# Interface substitutions in a minibinder against a Hymenobacter protein

An arginine stood out on the target's sheet, ringed by acidic and aromatic side chains of the starting binder. The target was a TonB C-terminal domain-containing protein from Hymenobacter, and the binder was a 64-residue minibinder. All structures and effects described here came from computation rather than experiment.

Target sequence: MPRTRTLLALTILSVQRLLAQSLSAPLDAPAGEHVTALPSTQPATGDPLVYYTAEEMPTFPGGDQAFLQFIKAKVHYPDEALQRNLSGKVYIGFVVDEEGRILDPKVVRGLGAGLDQEALRLVRIMPWWRPGRVNGRPVRVAYTLPVVFRCQ

Starting binder sequence: RGYVYIPKYHFPFDAIEALYRLAEETNDPELYRLAERLFDEADREFDREMEENPDDFDYFEVER

Modelled complex:
Amino acid sequence: MPRTRTLLALTILSVQRLLAQSLSAPLDAPAGEHVTALPSTQPATGDPLVYYTAEEMPTFPGGDQAFLQFIKAKVHYPDEALQRNLSGKVYIGFVVDEEGRILDPKVVRGLGAGLDQEALRLVRIMPWWRPGRVNGRPVRVAYTLPVVFRCQ
Amino acid sequence: RGYVYIPKYHFPFDAIEALYRLAEETNDPELYRLAERLFDEADREFDREMEENPDDFDYFEVER
């Protein structure tokens, strides 16, 4: 158990270090606003700041158990994917805004055979989440959700 | 029969997504290739976690 978390943490740290090197930007952000997080990639067009990690990450309303019940109640396995015995992971990225709304859902990595559309549908019908927070203030946070489909 | 698995804790793919977005904004193909490599690595680690630590995942059968 701890070994996998350690490997994932090293992956994140490696990304953070490489991003800092590529940007040549000093790490002078206030400590409480960007603790061990990547520099925010603010769009040039005046869009709100989006965090990729936060002191409090956004969560599904009602917590992990409510999230599981939502997925269980709503998810479908597309017939094409079942007929092909297609298993795998679909990664859906979206932004949880300051009010908890889900913005800009998209497939980061997909499988096809209707699975991508199903994962997008699930995210689009979700209730508003509890927003993420930095220094006690709600912020926009990017979130990547893996949905694992298995045929047996 | 189809099943869906949900990890019990957050996996940190969001940092890699940030790298993709930075690559897009800067038109930097080296950053894009780095993001691709790191995502592939994290994806393999996710698969390993499912195989080695199934108790870290919830799963359920999907109704037809």

The binder's first strand paired with target Val148, Arg150 and Gln152, and its second strand lay against the target helix around Leu68. Its two helices met the target's N-terminal helix and the sheet bearing Lys89, Tyr91 and that arginine, Arg109. Each design was made from, and compared with, the best one so far, called the current lead.

## The sheet face and the paired strand

Predicted binding, given Asp14Ser, Glu17Met and Ala42Val, rose. Binder Met17 gave up a salt bridge with target Lys106 to lie against Tyr52 and Val108, a surface plausibly suited to a nonpolar chain. Binder Ser14 left target Tyr143 and Thr144 and hydrogen-bonded to the Tyr52 backbone, while binder position 42 still had no steady contact. The pose shifted, and no single substitution could be credited. This design became the current lead.

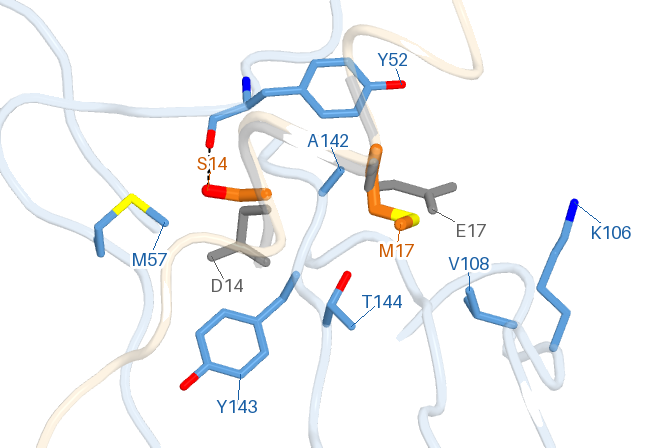
Asp14Ser and Glu17Met near target Tyr52, Lys106, Val108 and Thr144, with old side chains gray, new ones orange and target residues blue. These views use one predicted model apiece and draw its polar contacts as dashes; the discussion ignores those that don't recur across predictions.

When the binder took on Arg1Lys and Phe39Ser, the result was a large loss of predicted binding. Binder Lys1 kept the backbone hydrogen bond to target Gln152. Binder Phe39 had rested against target Tyr91, Val108 and Arg109, whereas serine, in a shifted pose, only hydrogen-bonded to Arg109. Losing the ring was the likelier cause.

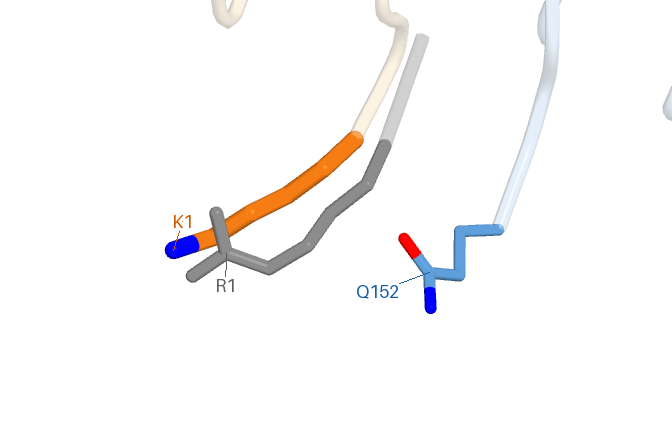
Arg1Lys beside target Gln152.

The design bearing Ile6Glu and Ala15Ser was predicted to engage the target less tightly than the current lead. Binder Ile6 had nestled against target Phe67 and Leu68. Glutamate kept Phe67 but approached the target's Asp64, probably bringing charge repulsion to a largely nonpolar site. Binder Ser15 only grazed target Val15, which alanine had contacted, and the pose moved.

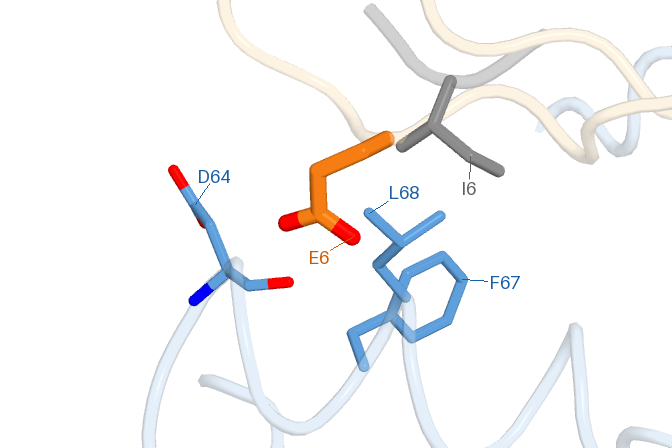
Ile6Glu with target Asp64, Phe67 and Leu68.

Computed binding under Glu36Lys, Phe39His and Asp58Arg was severely impaired. Binder Lys36 lost the salt bridge to target Arg109, and binder His39 replaced the phenyl ring's packing with a hydrogen bond to that arginine. Binder Arg58 traded target Leu68 for a salt bridge with Asp64. The pose shifted, and the new polar contacts apparently fell short of what was lost.

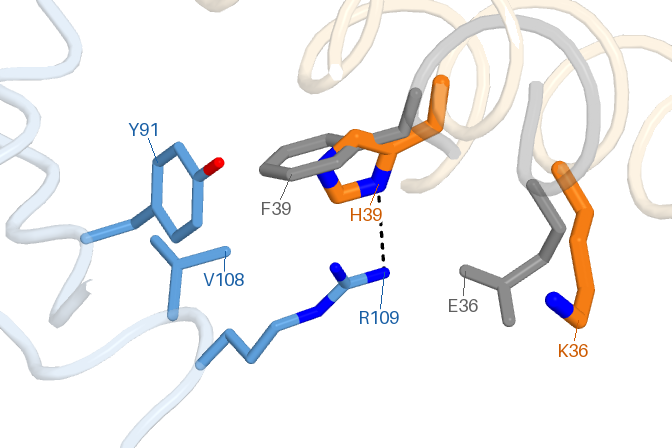
Phe39His and Glu36Lys with target Tyr91, Val108 and Arg109.

## The target's N-terminal helix and the adjoining sheet

In the model, Glu45Trp and Asp58Gly appeared to leave the binder worse at binding. Binder Trp45 met target Thr4 in place of Leu8, and binder Gly58 kept little of the contact with target Leu68. The pose moved, and a salt bridge between binder Glu51 and target Arg150 disappeared. Glycine may also have loosened the binder's second strand.

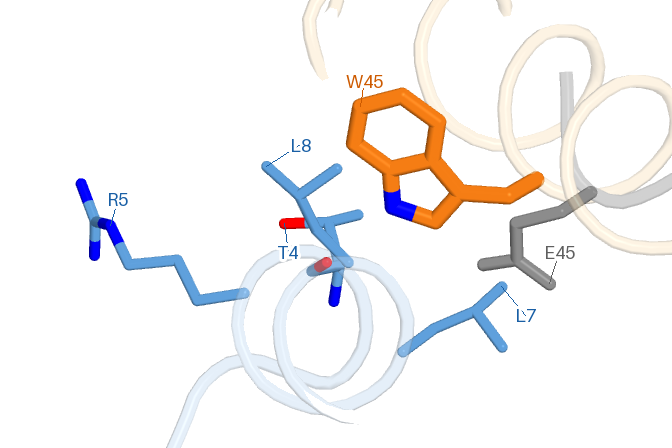
Glu45Trp with target Thr4, Arg5, Leu7 and Leu8.

Given His10Gln and Ala15Gln, predicted binding rose. Binder Gln15 retained target Val15 and also reached Thr53, while binder Leu22 gained contact with target Leu19. Binder Gln10 lost histidine's hydrogen bond to target Tyr143, a loss that the added packing perhaps outweighed. Both substitutions were carried forward.

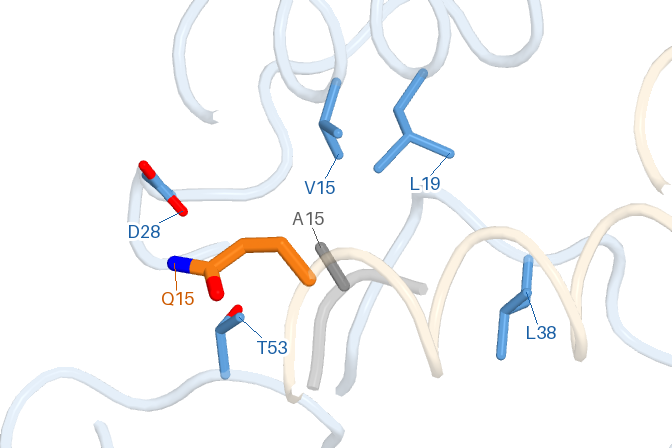
Ala15Gln with target Val15, Leu19 and Thr53.

Taking on Phe46Met and Arg64Gln brought an improvement in modelled binding. Binder Met46 stayed against target Lys89 and Pro146 but left Val148, and binder Gln64 gave up a salt bridge with target Asp79. Binder Asp43 settled against target Lys89, possibly accommodated by the more flexible methionine, although the contacts did not clearly explain the gain. This design became the current lead.

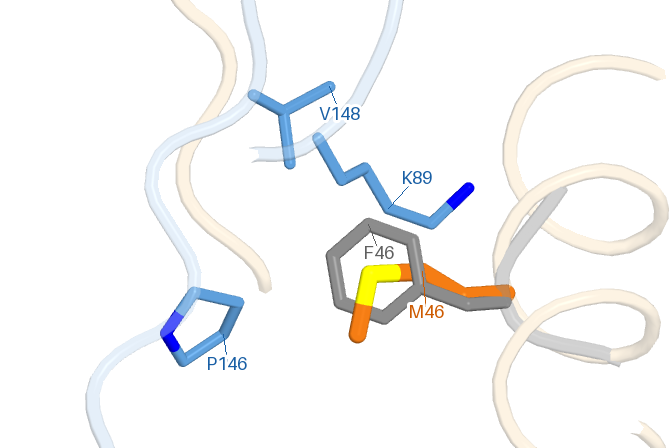
Phe46Met with target Lys89, Pro146 and Val148.

The design bearing Glu49Asp and Glu52Ala was expected to engage the target about as tightly as the current lead. Binder Asp49 still touched target Thr4 but lost its hydrogen bond, and binder Ala52 lost the salt bridge to target Arg3. These polar contacts seemed to contribute little. The substitutions were not retained.

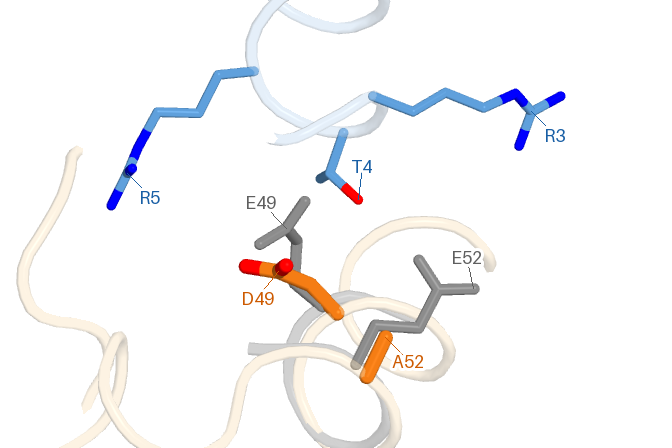
Glu49Asp and Glu52Ala with target Arg3, Thr4 and Arg5.

## The contact faces of the binder's helices

Under Phe39Asp and Met46Asp, predicted binding was greatly impaired. The binder could not be placed reliably, so its new contacts were unknown. Binder Phe39 had lain against target Tyr91 and Arg109, and binder Met46 against target Lys89 and Pro146. Short, charged aspartates presumably could not replace that packing, despite the basic residues nearby.

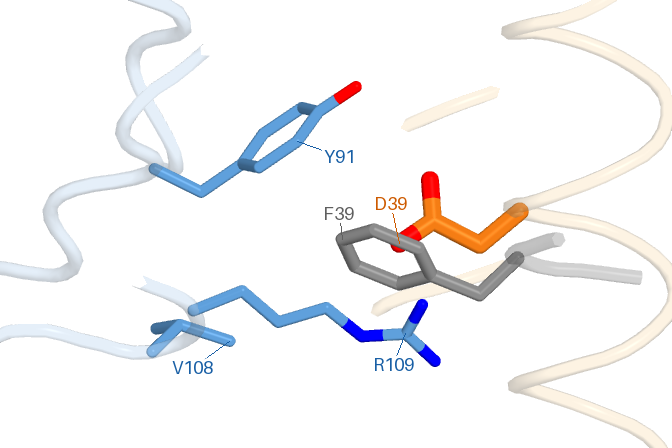
Phe39Asp, laid onto the earlier design's pose, with target Tyr91, Val108 and Arg109.

In the model, Tyr9Gln, Phe13Tyr and Phe39Val left the binder far worse at binding. Binder Tyr13 kept target Tyr91 and Thr144 and added Pro146, while binder Gln9 largely withdrew from target Leu8. Binder Val39 held target Arg109 but missed Tyr91, suggesting that a small nonpolar side chain could not span this site.

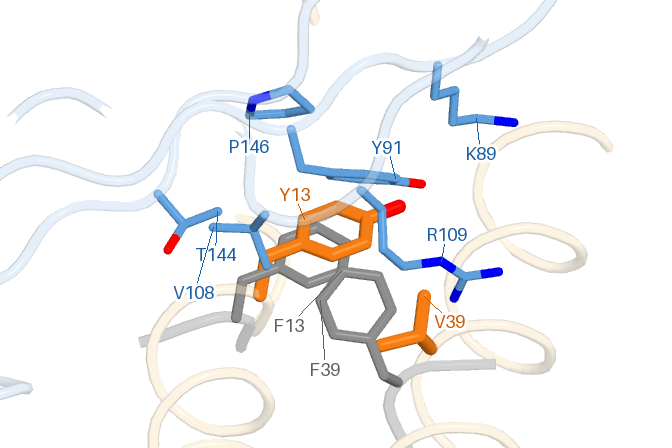
Phe13Tyr and Phe39Val with target Tyr91, Arg109, Thr144 and Pro146.

Computed binding, given Leu22Phe and Met50Gln, dropped. Binder position 22 moved from target Ser22 to Leu23, and binder Gln50 exchanged nonpolar contact with target Val148 for a hydrogen bond to Arg150. Binder Tyr9 and Phe11 also left target Leu8. New salt bridges to target Arg5 seemingly failed to compensate for the lost packing.

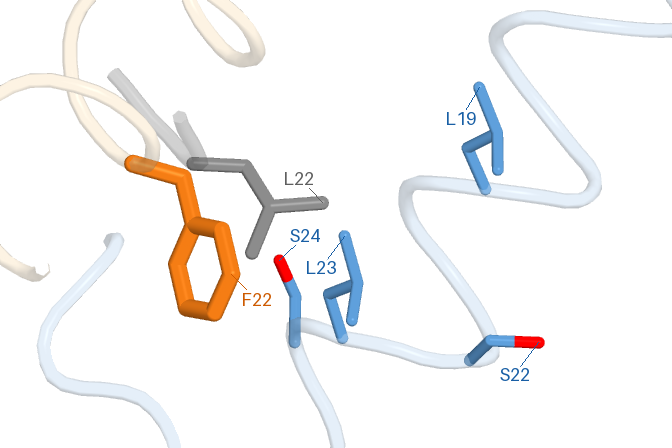
Leu22Phe with target Leu19, Ser22 and Leu23.

When the binder took on Glu25Asp and Glu45Met, the result was essentially no change in predicted binding. Binder Asp25 swapped contact with target Leu38 for a hydrogen bond to Thr41, and binder Met45 let go of target Thr4 and Leu7. The salt bridge from binder Glu36 to target Arg109 also vanished, so it appeared dispensable here. The current lead stayed in place.

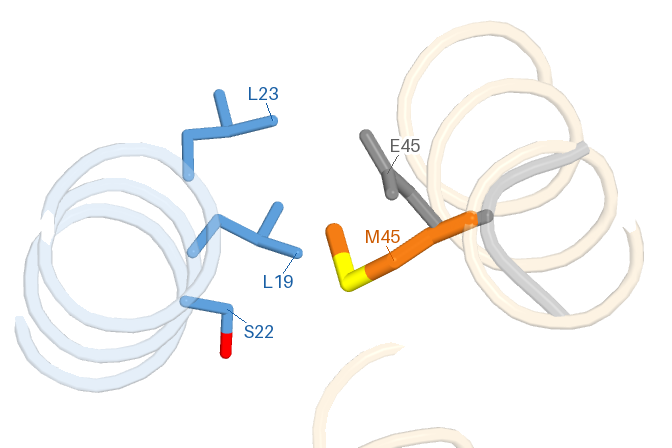
Glu45Met, with the old binder laid onto the new pose and target Leu19, Ser22 and Leu23 drawn.

The design bearing Arg21Tyr, Glu36Arg and Val62Gln was predicted to engage the target far less tightly than the current lead. Binder Tyr21 remained on target Tyr52, while binder Gln62 kept target His76 and Tyr77 but lost Val75. Binder Arg36 had no steady partner. Since the salt bridge at position 36 had proved expendable in the previous design, a positive charge near target Arg109 or the reduced nonpolar packing seemed a likelier explanation.

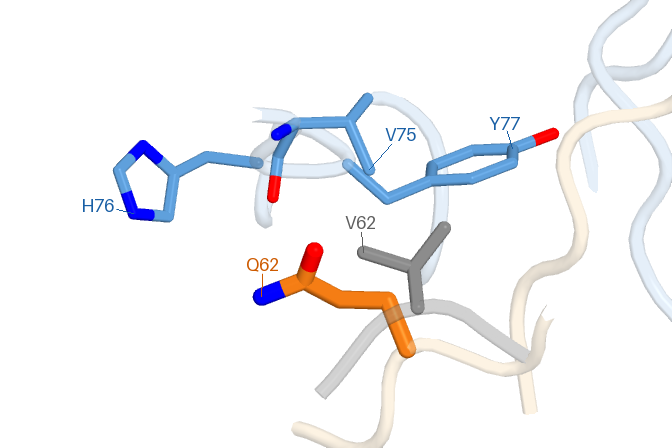
Val62Gln with target Val75, His76 and Tyr77.

Modelled binding under Phe11Ser, Phe39Trp and Glu41Leu was sharply impaired. Binder Ser11 lost the ring's contact with target Leu8, and binder position 41, previously unengaged, only brushed target Thr11. Binder Trp39 kept target Tyr91 and Arg109 and added Val108, but binder Asp43 no longer lay against Tyr91. Crowding by the larger ring, the removal of binder Phe11, or both may have been responsible.

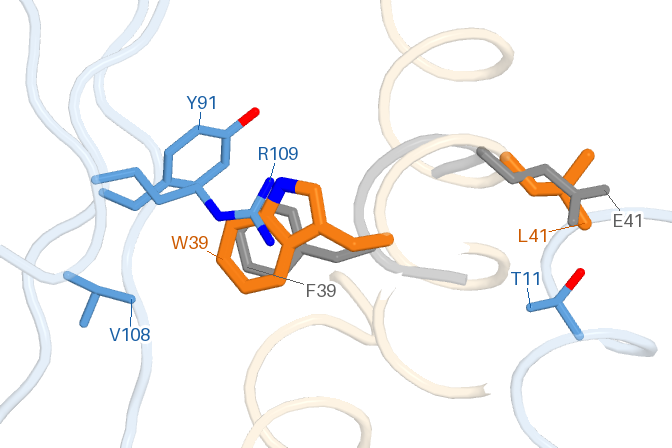
Phe39Trp and Glu41Leu with target Thr11, Tyr91, Val108 and Arg109.

## The binder's second strand

In the model, Tyr3Leu, Leu31Ile and Phe60Asn appeared to leave the binder much worse at binding. Binder Leu3 preserved the contacts with target Arg150 and Gln152, and binder Ile31 lost only a glancing contact with target Leu18. Binder Phe60 had covered target Leu68 and Lys72, whereas asparagine met only Ile71, making the loss of this ring the most plausible cause.

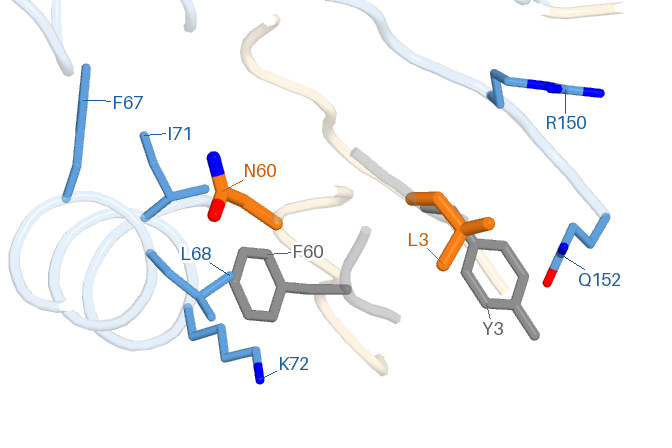
Tyr3Leu and Phe60Asn with target Leu68, Ile71, Lys72, Arg150 and Gln152.

Given Leu19Gly and Phe60Asp, predicted binding dropped steeply. Binder Asp60 formed a salt bridge with target Lys72 but lost Leu68. Binder Leu19 had fitted against target Val15, Leu18 and Leu19, and glycine scarcely reached Leu18. Both substitutions removed nonpolar surface, and glycine may also have weakened the binder's first helix.

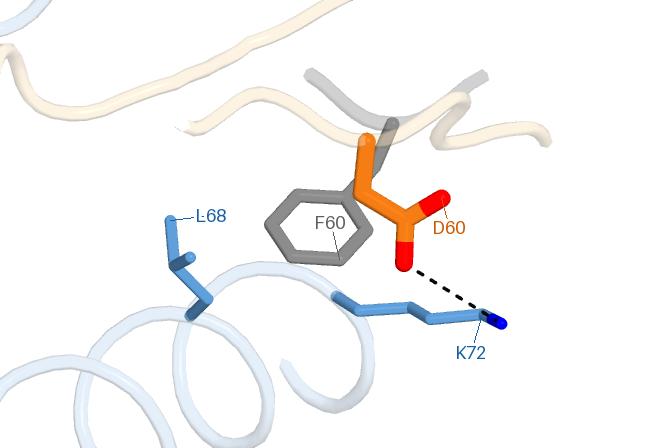
Phe60Asp with target Leu68 and Lys72.

## Around the target's aromatic residues

Taking on Phe13Met and Glu41His produced no appreciable change in computed binding. Binder Met13 met target Tyr91 and Thr144 as phenylalanine had, suggesting that a ring was not essential there. Binder His41 gained a hydrogen bond to target Thr11, while the binder's first helix lost contacts with target Val15, Ser22 and Thr53, so opposing effects may have cancelled. Neither substitution was kept.

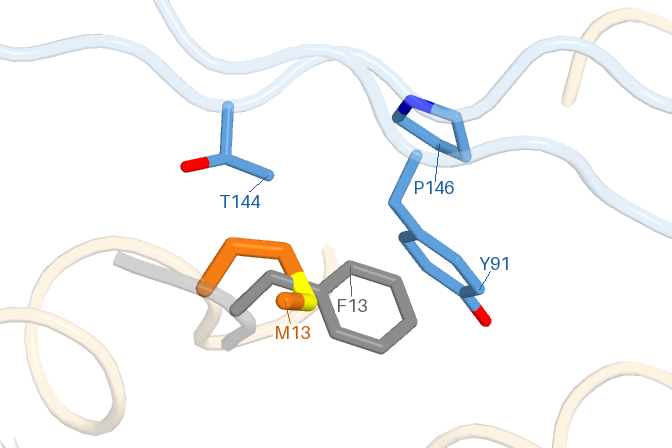
Phe13Met with target Tyr91, Thr144 and Pro146.

The design bearing Leu19Val, Glu25Lys and Asp43Tyr was expected to engage the target much less tightly than the current lead. Binder Tyr43 still touched target Lys89 and Tyr91 but lacked aspartate's salt bridge to the former and hydrogen bond to the latter. Binder Val19 reached only target Leu19, and binder Lys25 left target Leu38. Both polar and nonpolar losses could have contributed.

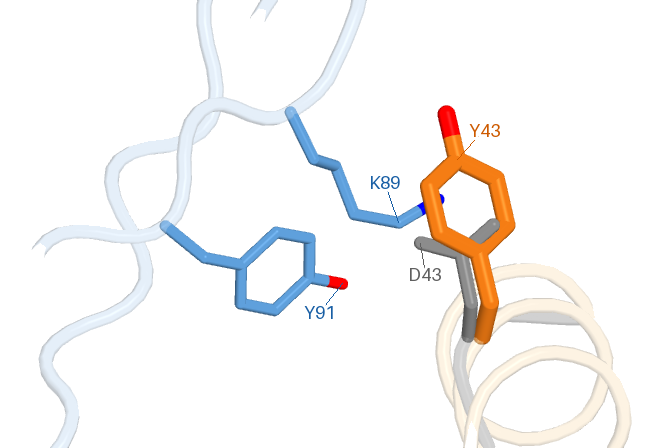
Asp43Tyr with target Lys89 and Tyr91.

Predicted binding under Ile6Leu and Arg21Asp was preserved. Binder Leu6 kept target Phe67 and Ile71, though not Leu68, and binder Asp21 stayed on target Tyr52 and added a hydrogen bond. Position 6 thus appeared to tolerate a similar aliphatic side chain. The current lead was unchanged.

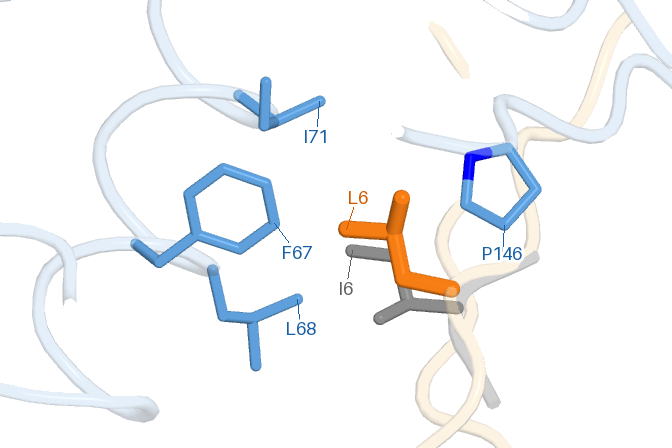
Ile6Leu with target Phe67, Leu68, Ile71 and Pro146.

## The whole interface

The best design overall carried His10Gln, Asp14Ser, Ala15Gln, Glu17Met, Ala42Val, Phe46Met and Arg64Gln. It was predicted to bind far better than the starting binder, and its interface was modelled with confidence.

Final binder sequence: RGYVYIPKYQFPFSQIMALYRLAEETNDPELYRLAERLFDEVDREMDREMEENPDDFDYFEVEQ

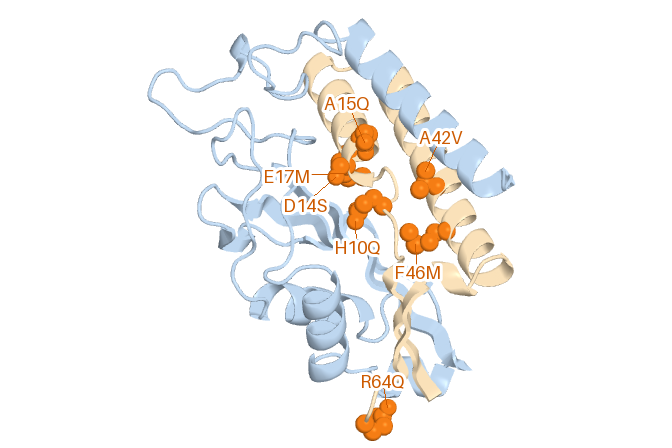
The final complex, with the target pale blue, the binder pale orange and side chains that differ from the start as orange spheres.

Because substitutions always came in groups, the preferences of individual positions remained inferences. On the target's sheet, the predictions favored phenylalanine at binder position 39, against target Tyr91 and Arg109. Every design with serine, histidine, aspartate, valine or tryptophan there fared far worse. Acidic side chains flanked this ring, with binder Glu36 and Asp40 facing target Arg109, and binder Asp43 and Asp47 facing target Lys89. The improved designs also brought glutamine to binder position 15 and methionine to positions 17 and 46.

Elsewhere, the favored binder paired its first strand with the target's sheet and kept nonpolar side chains on nonpolar surfaces: isoleucine or leucine at position 6, phenylalanine or methionine at 13, leucine at 19, methionine at 50, phenylalanine at 11 and 60, and valine at 62. Polar contacts to target Arg3 and Thr4 seemed optional. The predictions argued against placing like charges near target Asp64 or Arg109, shortening binder Leu19, or giving up the phenyl rings at binder positions 39 and 60, even in exchange for a hydrogen bond or salt bridge.